Side-chain replacements in a minibinder against a Thermococcus barophilus nucleotidyl transferase domain

The starting design is a 68-residue minibinder with two helices, set against a polymerase nucleotidyl transferase domain-containing protein from Thermococcus barophilus. All structures and outcomes here are computed predictions, untested by experiment.

Target sequence: MKDYKKIAEEFGREVSKLLGDQLVKVILFGSVARGKERENSDIDVLIIVRDNSWKIQQDVSGIVLKYLIKYGVYISVKVVTEEEFEIMRDMHSSFYHEVFREGIRIA

Starting design: SIEEAVKEAEEAIKKIKDELKEEVKNRSIDPDDPEDKKFIAALKNKVFAHQQLRQELLMLAMLLDFNQ

Modelled complex:
């Protein structure tokens, strides 16, 4: 079985290199973060940025495809700004709770 | 209903992901081959569309949580 956490950490470093100062953090969550991944699991990743532009989303999609080609692994990414993530926190959303309790910062 | 729309979107999102995985699995991709470059560009557009749909669904799901 693929080492999904190691792949996620590699992805996080590549995102950090690409986004530079626009990156706030990269958080792994979901089954891989819980250590419950199975063969063919997706890797769930939250990317928090200062400003979310169309270019950033395009660039991230390029890396997602690169990892799909290289490893056969789909990295399910959500890109949000710090402000959007704070709104999710203040709303006590189910998504925020999952990320906050289980998430592992990987960049 | 919003709940039905969310479920339908989740199903569509999963189907798109499964199609993407199959397209890549069934093809030896050379990034320098002109035909593969066109294929990669089309896949990237699909990945981008998929990610946008997932982000819209996240916002919609949060609105459901807020109203509960």
């Amino acid at each position: 079985m693929k080492d999904y956490k190691k792949i996620a950490e590699e992805f996080g470093r590549e995102v950090s290199k690409l986004l530079g100062d626009q990156l706030v953090k990269v958080i792994l969550f979901g089954s891989v973060a819980r250590g419950k991944e199975r063969e063919n699991s997706d890797i769930d990743v939250l990317i928090i940025v200062r400003d979310n532009s169309w270019k950033i989303q395009q660039d991230v999609s390029g890396i997602v495809l690169k990892y799909l080609i290289k490893y056969g692994v789909y990295i399910s990414v959500k890109v949000v700004t710090e402000e959007e993530f704070e709104i999710m926190r203040d709303m006590h959303s189910s998504f925020y709770h999952e990320v906050f309790r289980e998430g592992i910062r990987i960049a | 209903s919003i709940e039905e729309a969310v479920k339908e979107a989740e199903e569509a999102i999963k189907k798109i992901k499964d199609e993407l995985k199959e397209e890549v699995k069934n093809r030896s991709i050379d990034p320098d081959d002109p035909e593969d470059k066109k294929f990669i560009a089309a896949l990237k557009n699909k990945v981008f569309a998929h990610q946008q749909l997932r982000q819209e669904l996240l916002m919609l799901a949060m609105l459901l949580d807020f109203n509960q």

The binder's second helix supplies most of the interface. Its L43, V47 and F48 rest on the target helix spanning W54 to I69, H50 through Q55 meet mainly the target's strands, and L58, M62 and F66 reach a hydrophobic patch of target M88, M91 and F95. From the first helix, K17 and K21 form salt bridges with target D42. Each mutant is compared with the parent sequence, the best design up to that point.

1. Given I40->Q, F48->W and L58->A, the model expects diminished binding. Position 40 remains marginal. The tryptophan gains a hydrogen bond to target Q57 but gives up phenylalanine's contacts with target Q58 and S61, while the alanine no longer reaches target M88 and F95. Lost packing is a plausible cause, though the three effects cannot be separated.

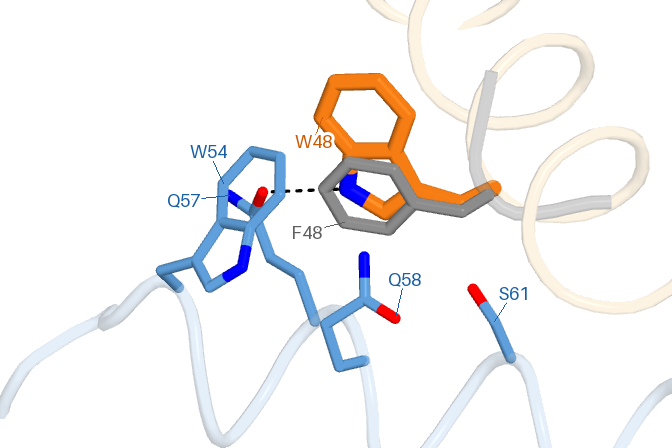
F48->W beside target W54, Q57, Q58 and S61, with the old side chain gray, the new one orange and the target's residues blue. Dashes in these pictures mark polar contacts in a single prediction; a bond that most other predictions lack is treated as absent in the text.

2. Put simply, Q55->A leaves the binder predicted to hold about as tightly as before. This mid-helix glutamine lies against target K78 and V79 and hydrogen-bonds to the V79 backbone, whereas alanine makes no lasting contact. The bond seems to add little, perhaps because it barely repays the cost of shedding water. The parent is kept.

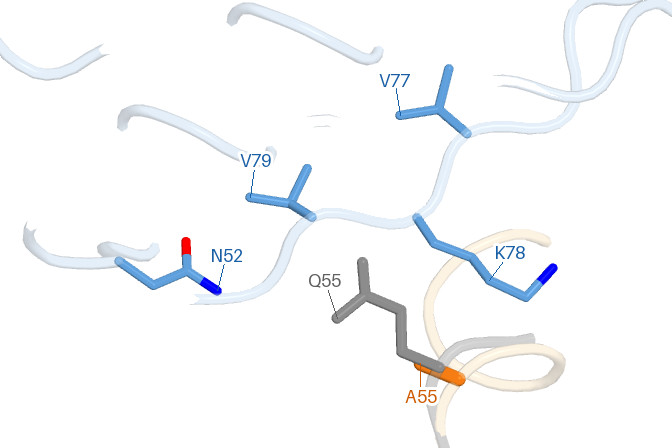
Q55->A with target N52, V77, K78 and V79.

3. Introducing V47->P brings a steep decline in predicted binding. The valine nestles against target S61, V64 and L65, but the mutant cannot be placed reliably on the target. Proline lacks the amide hydrogen needed within a helix and probably distorts this central segment.

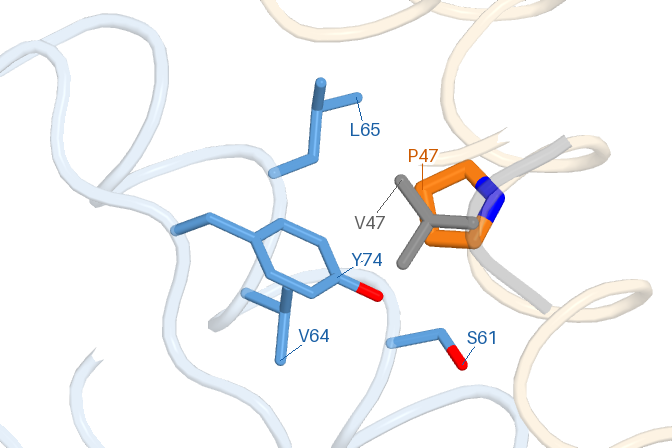
V47->P with target S61, V64, L65 and Y74.

4. Predicted affinity following V47->L and Q55->N turns out far lower. Again the pose is too uncertain for new contacts to be read. Since position 55 tolerates alanine, suspicion falls on leucine crowding the valine's site, although neither replacement is examined alone.

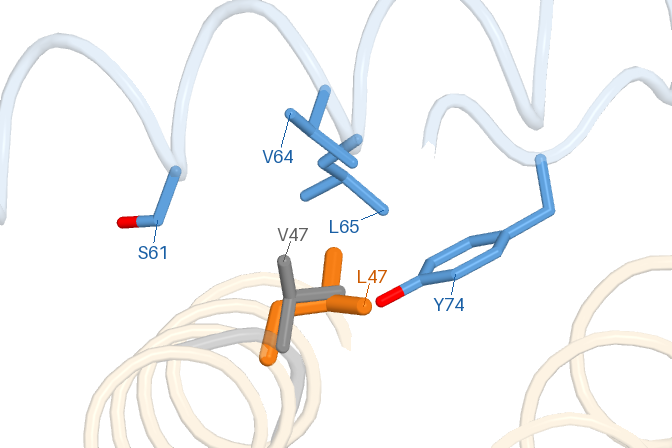
V47->L with target S61, V64, L65 and Y74.

5. In brief, the prediction for I40->K, L43->F and Q52->N is much worse. The lysine now leans on target L65, and the phenylalanine extends leucine's contact with L65 to target L68. However, the shorter asparagine loses the hydrogen bond to target Q57, and binder V47 parts from L65. Added bulk may disturb the helix's seating, but no single replacement can be blamed.

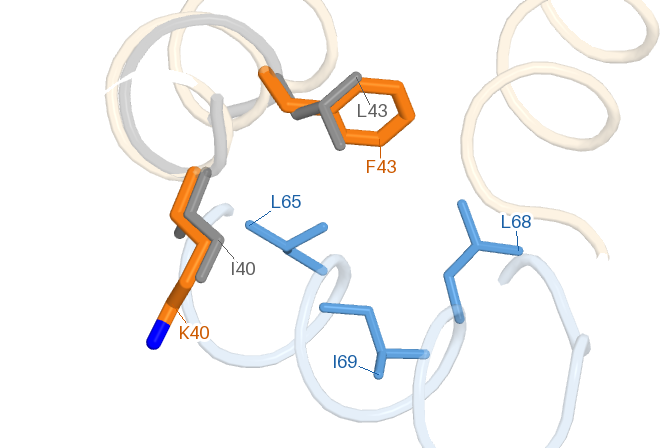
L43->F and I40->K with target L65, L68 and I69.

6. For F66->Y, the computed change in binding is essentially none. Both rings rest on target M91 near the binder's C terminus, and the added hydroxyl finds no target partner. The parent retains phenylalanine.

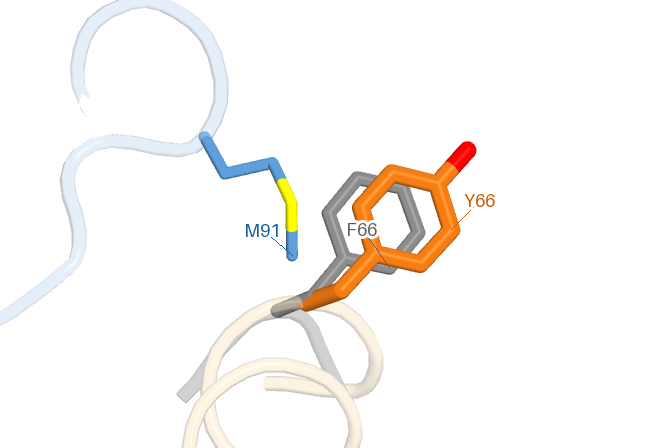
F66->Y with target M91.

7. Given D65->E, the model expects improved binding. Both acids, near the end of the second helix, hydrogen-bond to the side chain and backbone of target S94, but glutamate also packs against target S93 and S94. Its extra methylene appears to give a closer fit to this loop while preserving the polar bonds. This mutant becomes the parent sequence.

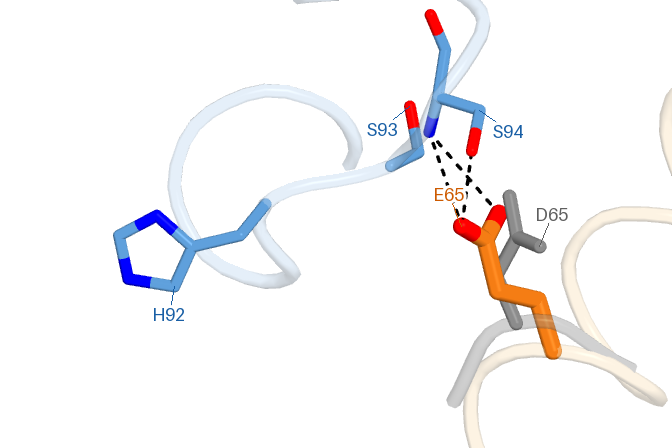
D65->E with target H92, S93 and S94.

8. Placed in the new parent, V47->P is predicted to make the binder hold far less tightly. This time a pose emerges, in which proline touches target S61 and V64 but misses L65, and binder F48 loses target S61. The result is again consistent with a disturbed helix.

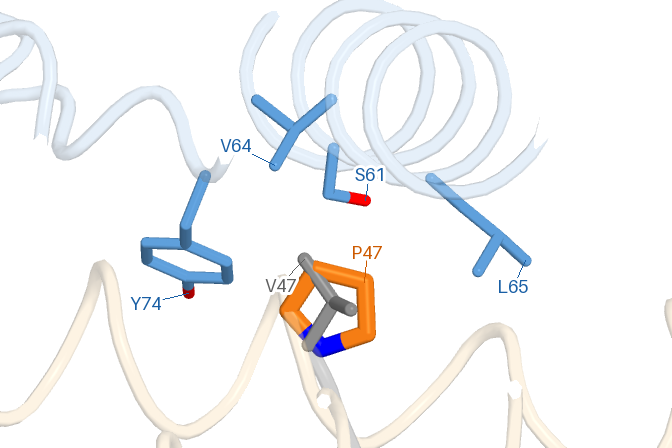
V47->P in the new parent, with target S61, V64, L65 and Y74.

9. Introducing L43->V and F48->V yields a decline in predicted binding. Position 43 still meets target L65, but position 48 keeps only target S61, abandoning W54, Q57 and Q58. Binder V47 also loses L65. Reduced coverage of the target helix, or valine's weak helical preference, could account for this.

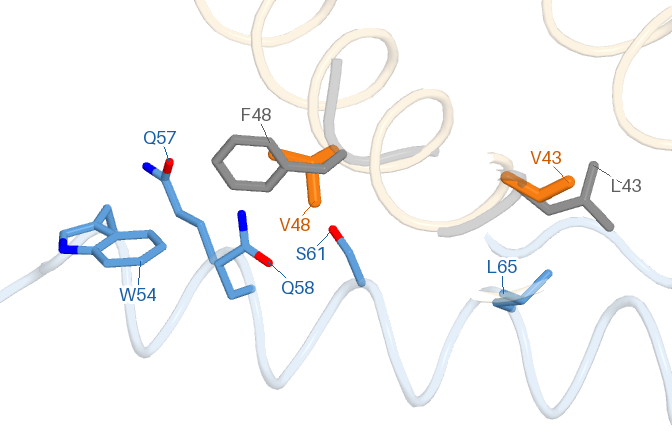
F48->V and L43->V with target W54, Q57, Q58, S61 and L65.

10. Predicted affinity following D18->N and R54->S turns out higher. Position 18, in the first helix, has no persistent target contact in either form. The arginine places a positive charge near target K78, whereas serine is neutral and only grazes it. Relief of repulsion is the likelier explanation, though it is not isolated. Both replacements enter the parent sequence.

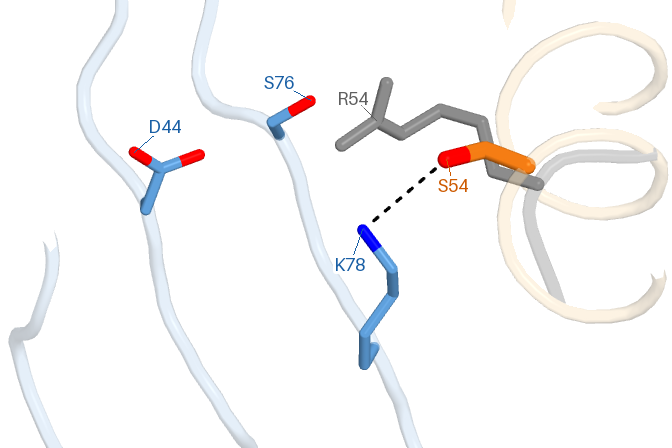
R54->S with target D44, S76 and K78.

11. In a word, the prediction for N26->G is neutral. Neither residue engages the target from this end of the first helix, and the few contacts that shift elsewhere have little net effect. The parent is unchanged.

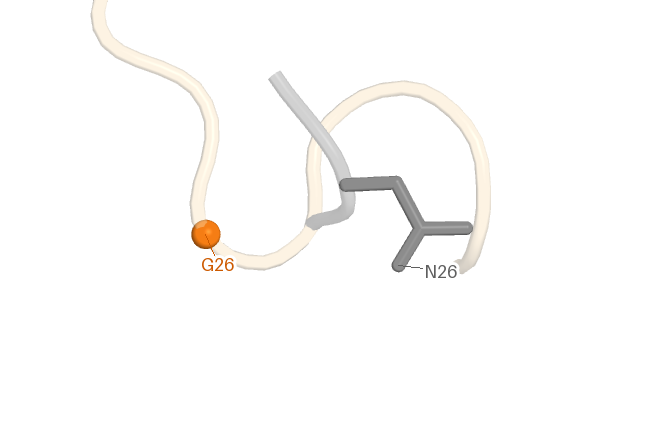
N26->G, with the old binder laid onto the new pose and no target residue near enough to draw.

12. For K44->S and E65->L, the computed change in binding is a decrease. The serine gives up lysine's contact with target G62. The leucine turns to target M91 and cannot make glutamate's hydrogen bonds to target S94. This suggests that the loop prefers a polar partner, although K44->S may share responsibility.

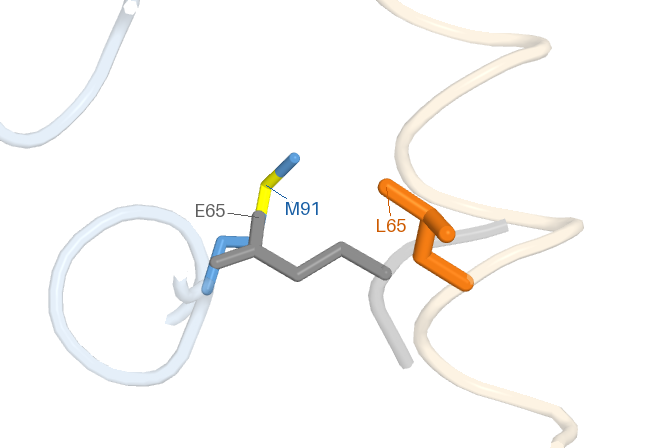
E65->L with target M91, the old binder laid onto the new pose.

13. Given P31->L, Q55->L and M62->I, the model expects improved binding. L31, in the connecting loop, reaches target I69, which the proline does not. L55 forgoes the hydrogen bond to target V79 but still lies along target K78. I62 adds target M91 and F95 to methionine's contacts with M88 and S93. Broader hydrophobic burial probably explains the gain, and all three are carried forward together.

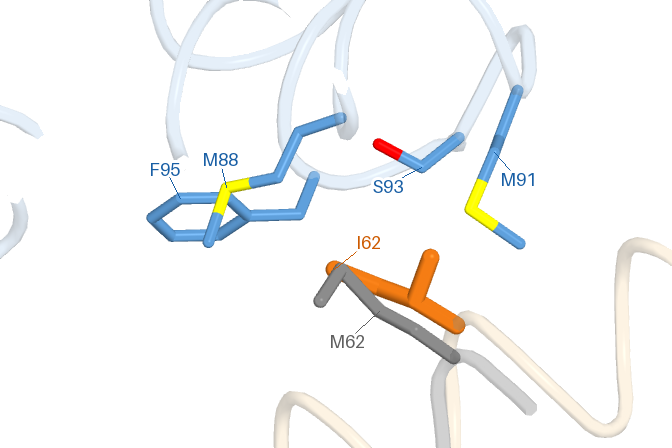
M62->I with target M88, M91, S93 and F95.

14. Put simply, V24->W and Q51->M are predicted to loosen the binder's hold greatly. The first-helix valine fits against target L68 and I69, whereas tryptophan merely brushes I69. The methionine abandons target V77 and a hydrogen bond to the target I75 backbone, moving toward target Q57, V60 and S61. Binder K17, K21 and I29 also lose contacts, suggesting that the large ring may displace the first helix.

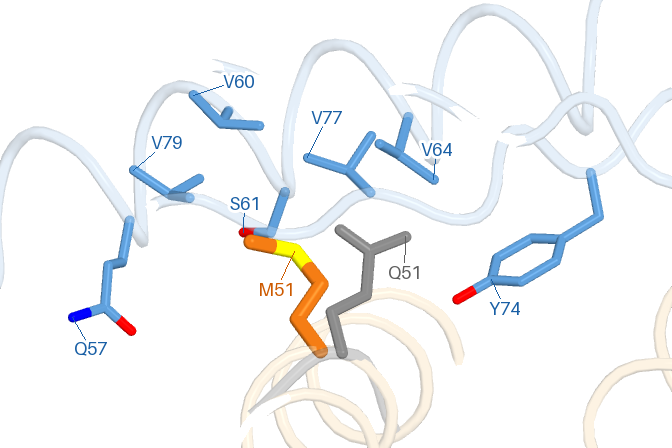
Q51->M with target Q57, V60, S61, V64, Y74, V77 and V79.

15. Introducing I40->P, F48->Y and F66->N produces a decline in predicted binding. The tyrosine hydrogen-bonds to target Q57 but loses target W54 and Q58, while the asparagine still touches target M91. The proline makes no stable contact and may strain the second helix. Any of the three could contribute.

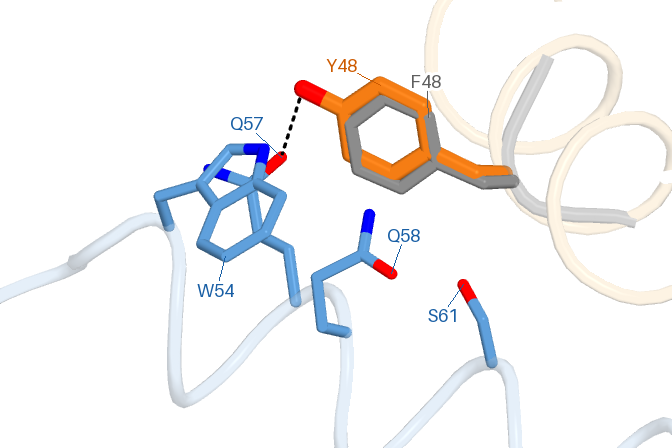
F48->Y with target W54, Q57, Q58 and S61.

16. Predicted affinity following M59->F turns out about unchanged. Both side chains reach from the second helix to target E84 and M88, so the ring seems to offer nothing beyond methionine. The parent is retained.

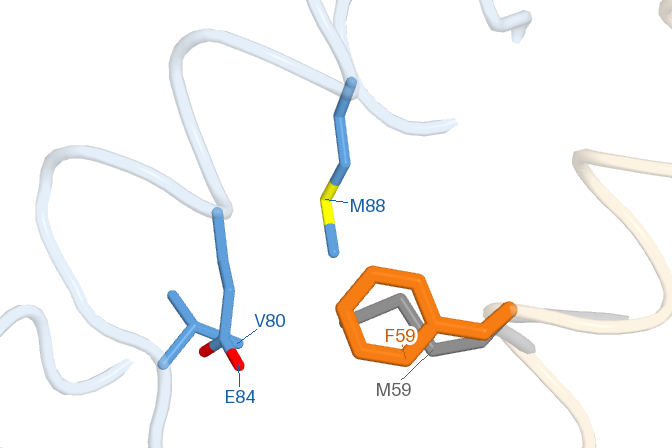
M59->F with target V80, E84 and M88.

17. In a word, the prediction for F48->S and Q51->L is neutral. The serine surrenders nearly all the ring's packing on the target helix, and the leucine keeps target V77 but loses the backbone bond to target I75. The contacts do not explain why these losses cost so little. The mutant is not adopted.

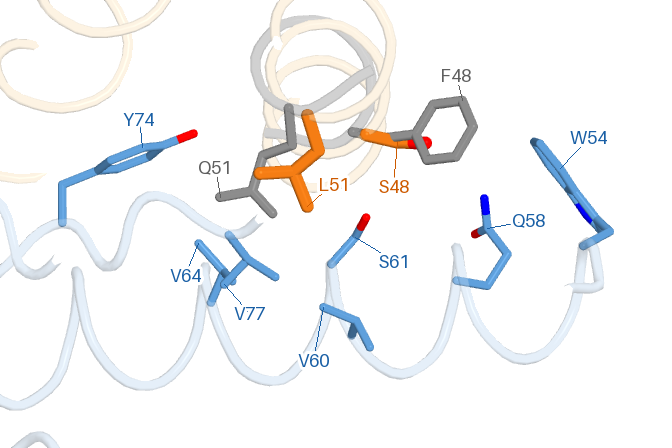
Q51->L and F48->S with target W54, Q58, V60, S61, V64, Y74 and V77.

The best design is mutant 13, which carries D18->N, P31->L, R54->S, Q55->L, M62->I and D65->E. Its interface is modelled with confidence, and its predicted binding is far better than that of the starting design.

Final design: SIEEAVKEAEEAIKKIKNELKEEVKNRSIDLDDPEDKKFIAALKNKVFAHQQLSLELLMLAILLEFNQ

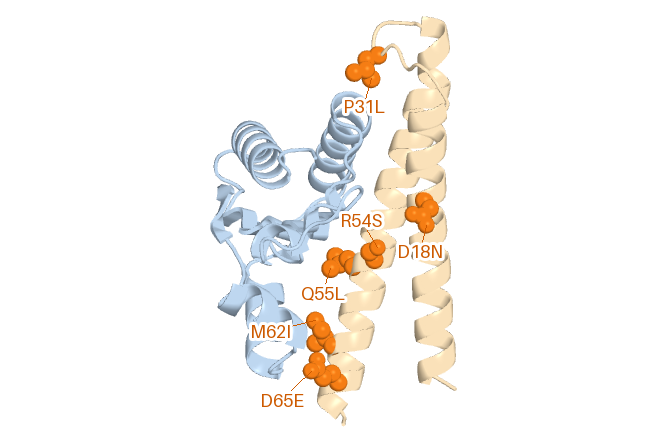
The whole final complex, with the target pale blue, the binder pale orange and the side chains that differ from the start as orange spheres.

Against this target, the predictions favor aliphatic side chains on two hydrophobic surfaces. Binder V24, I29, L31, L43 and V47 cover the helix bearing target V64, L65, L68 and I69, while L58, M59, I62 and F66 cover the patch around target M88, M91 and F95. Polar contacts complete the interface: glutamate at 65 for target S94, histidine at 50 for target Y74, and lysines at 17 and 21 for target D42, although the histidine and lysines are never varied. Near target K78, a small neutral residue at 54 appears preferable to arginine.

Binder positions 26, 55, 59 and 66 allow some latitude. No mutant altered at 48 improves on its parent, yet serine there with leucine at 51 shows that neither the ring nor the glutamine's hydrogen bond is indispensable. The predictions argue most clearly against proline at 47 and, less certainly because other replacements accompany them, against larger side chains at 24, 43 and 47, alanine at 58 and a nonpolar residue at 65.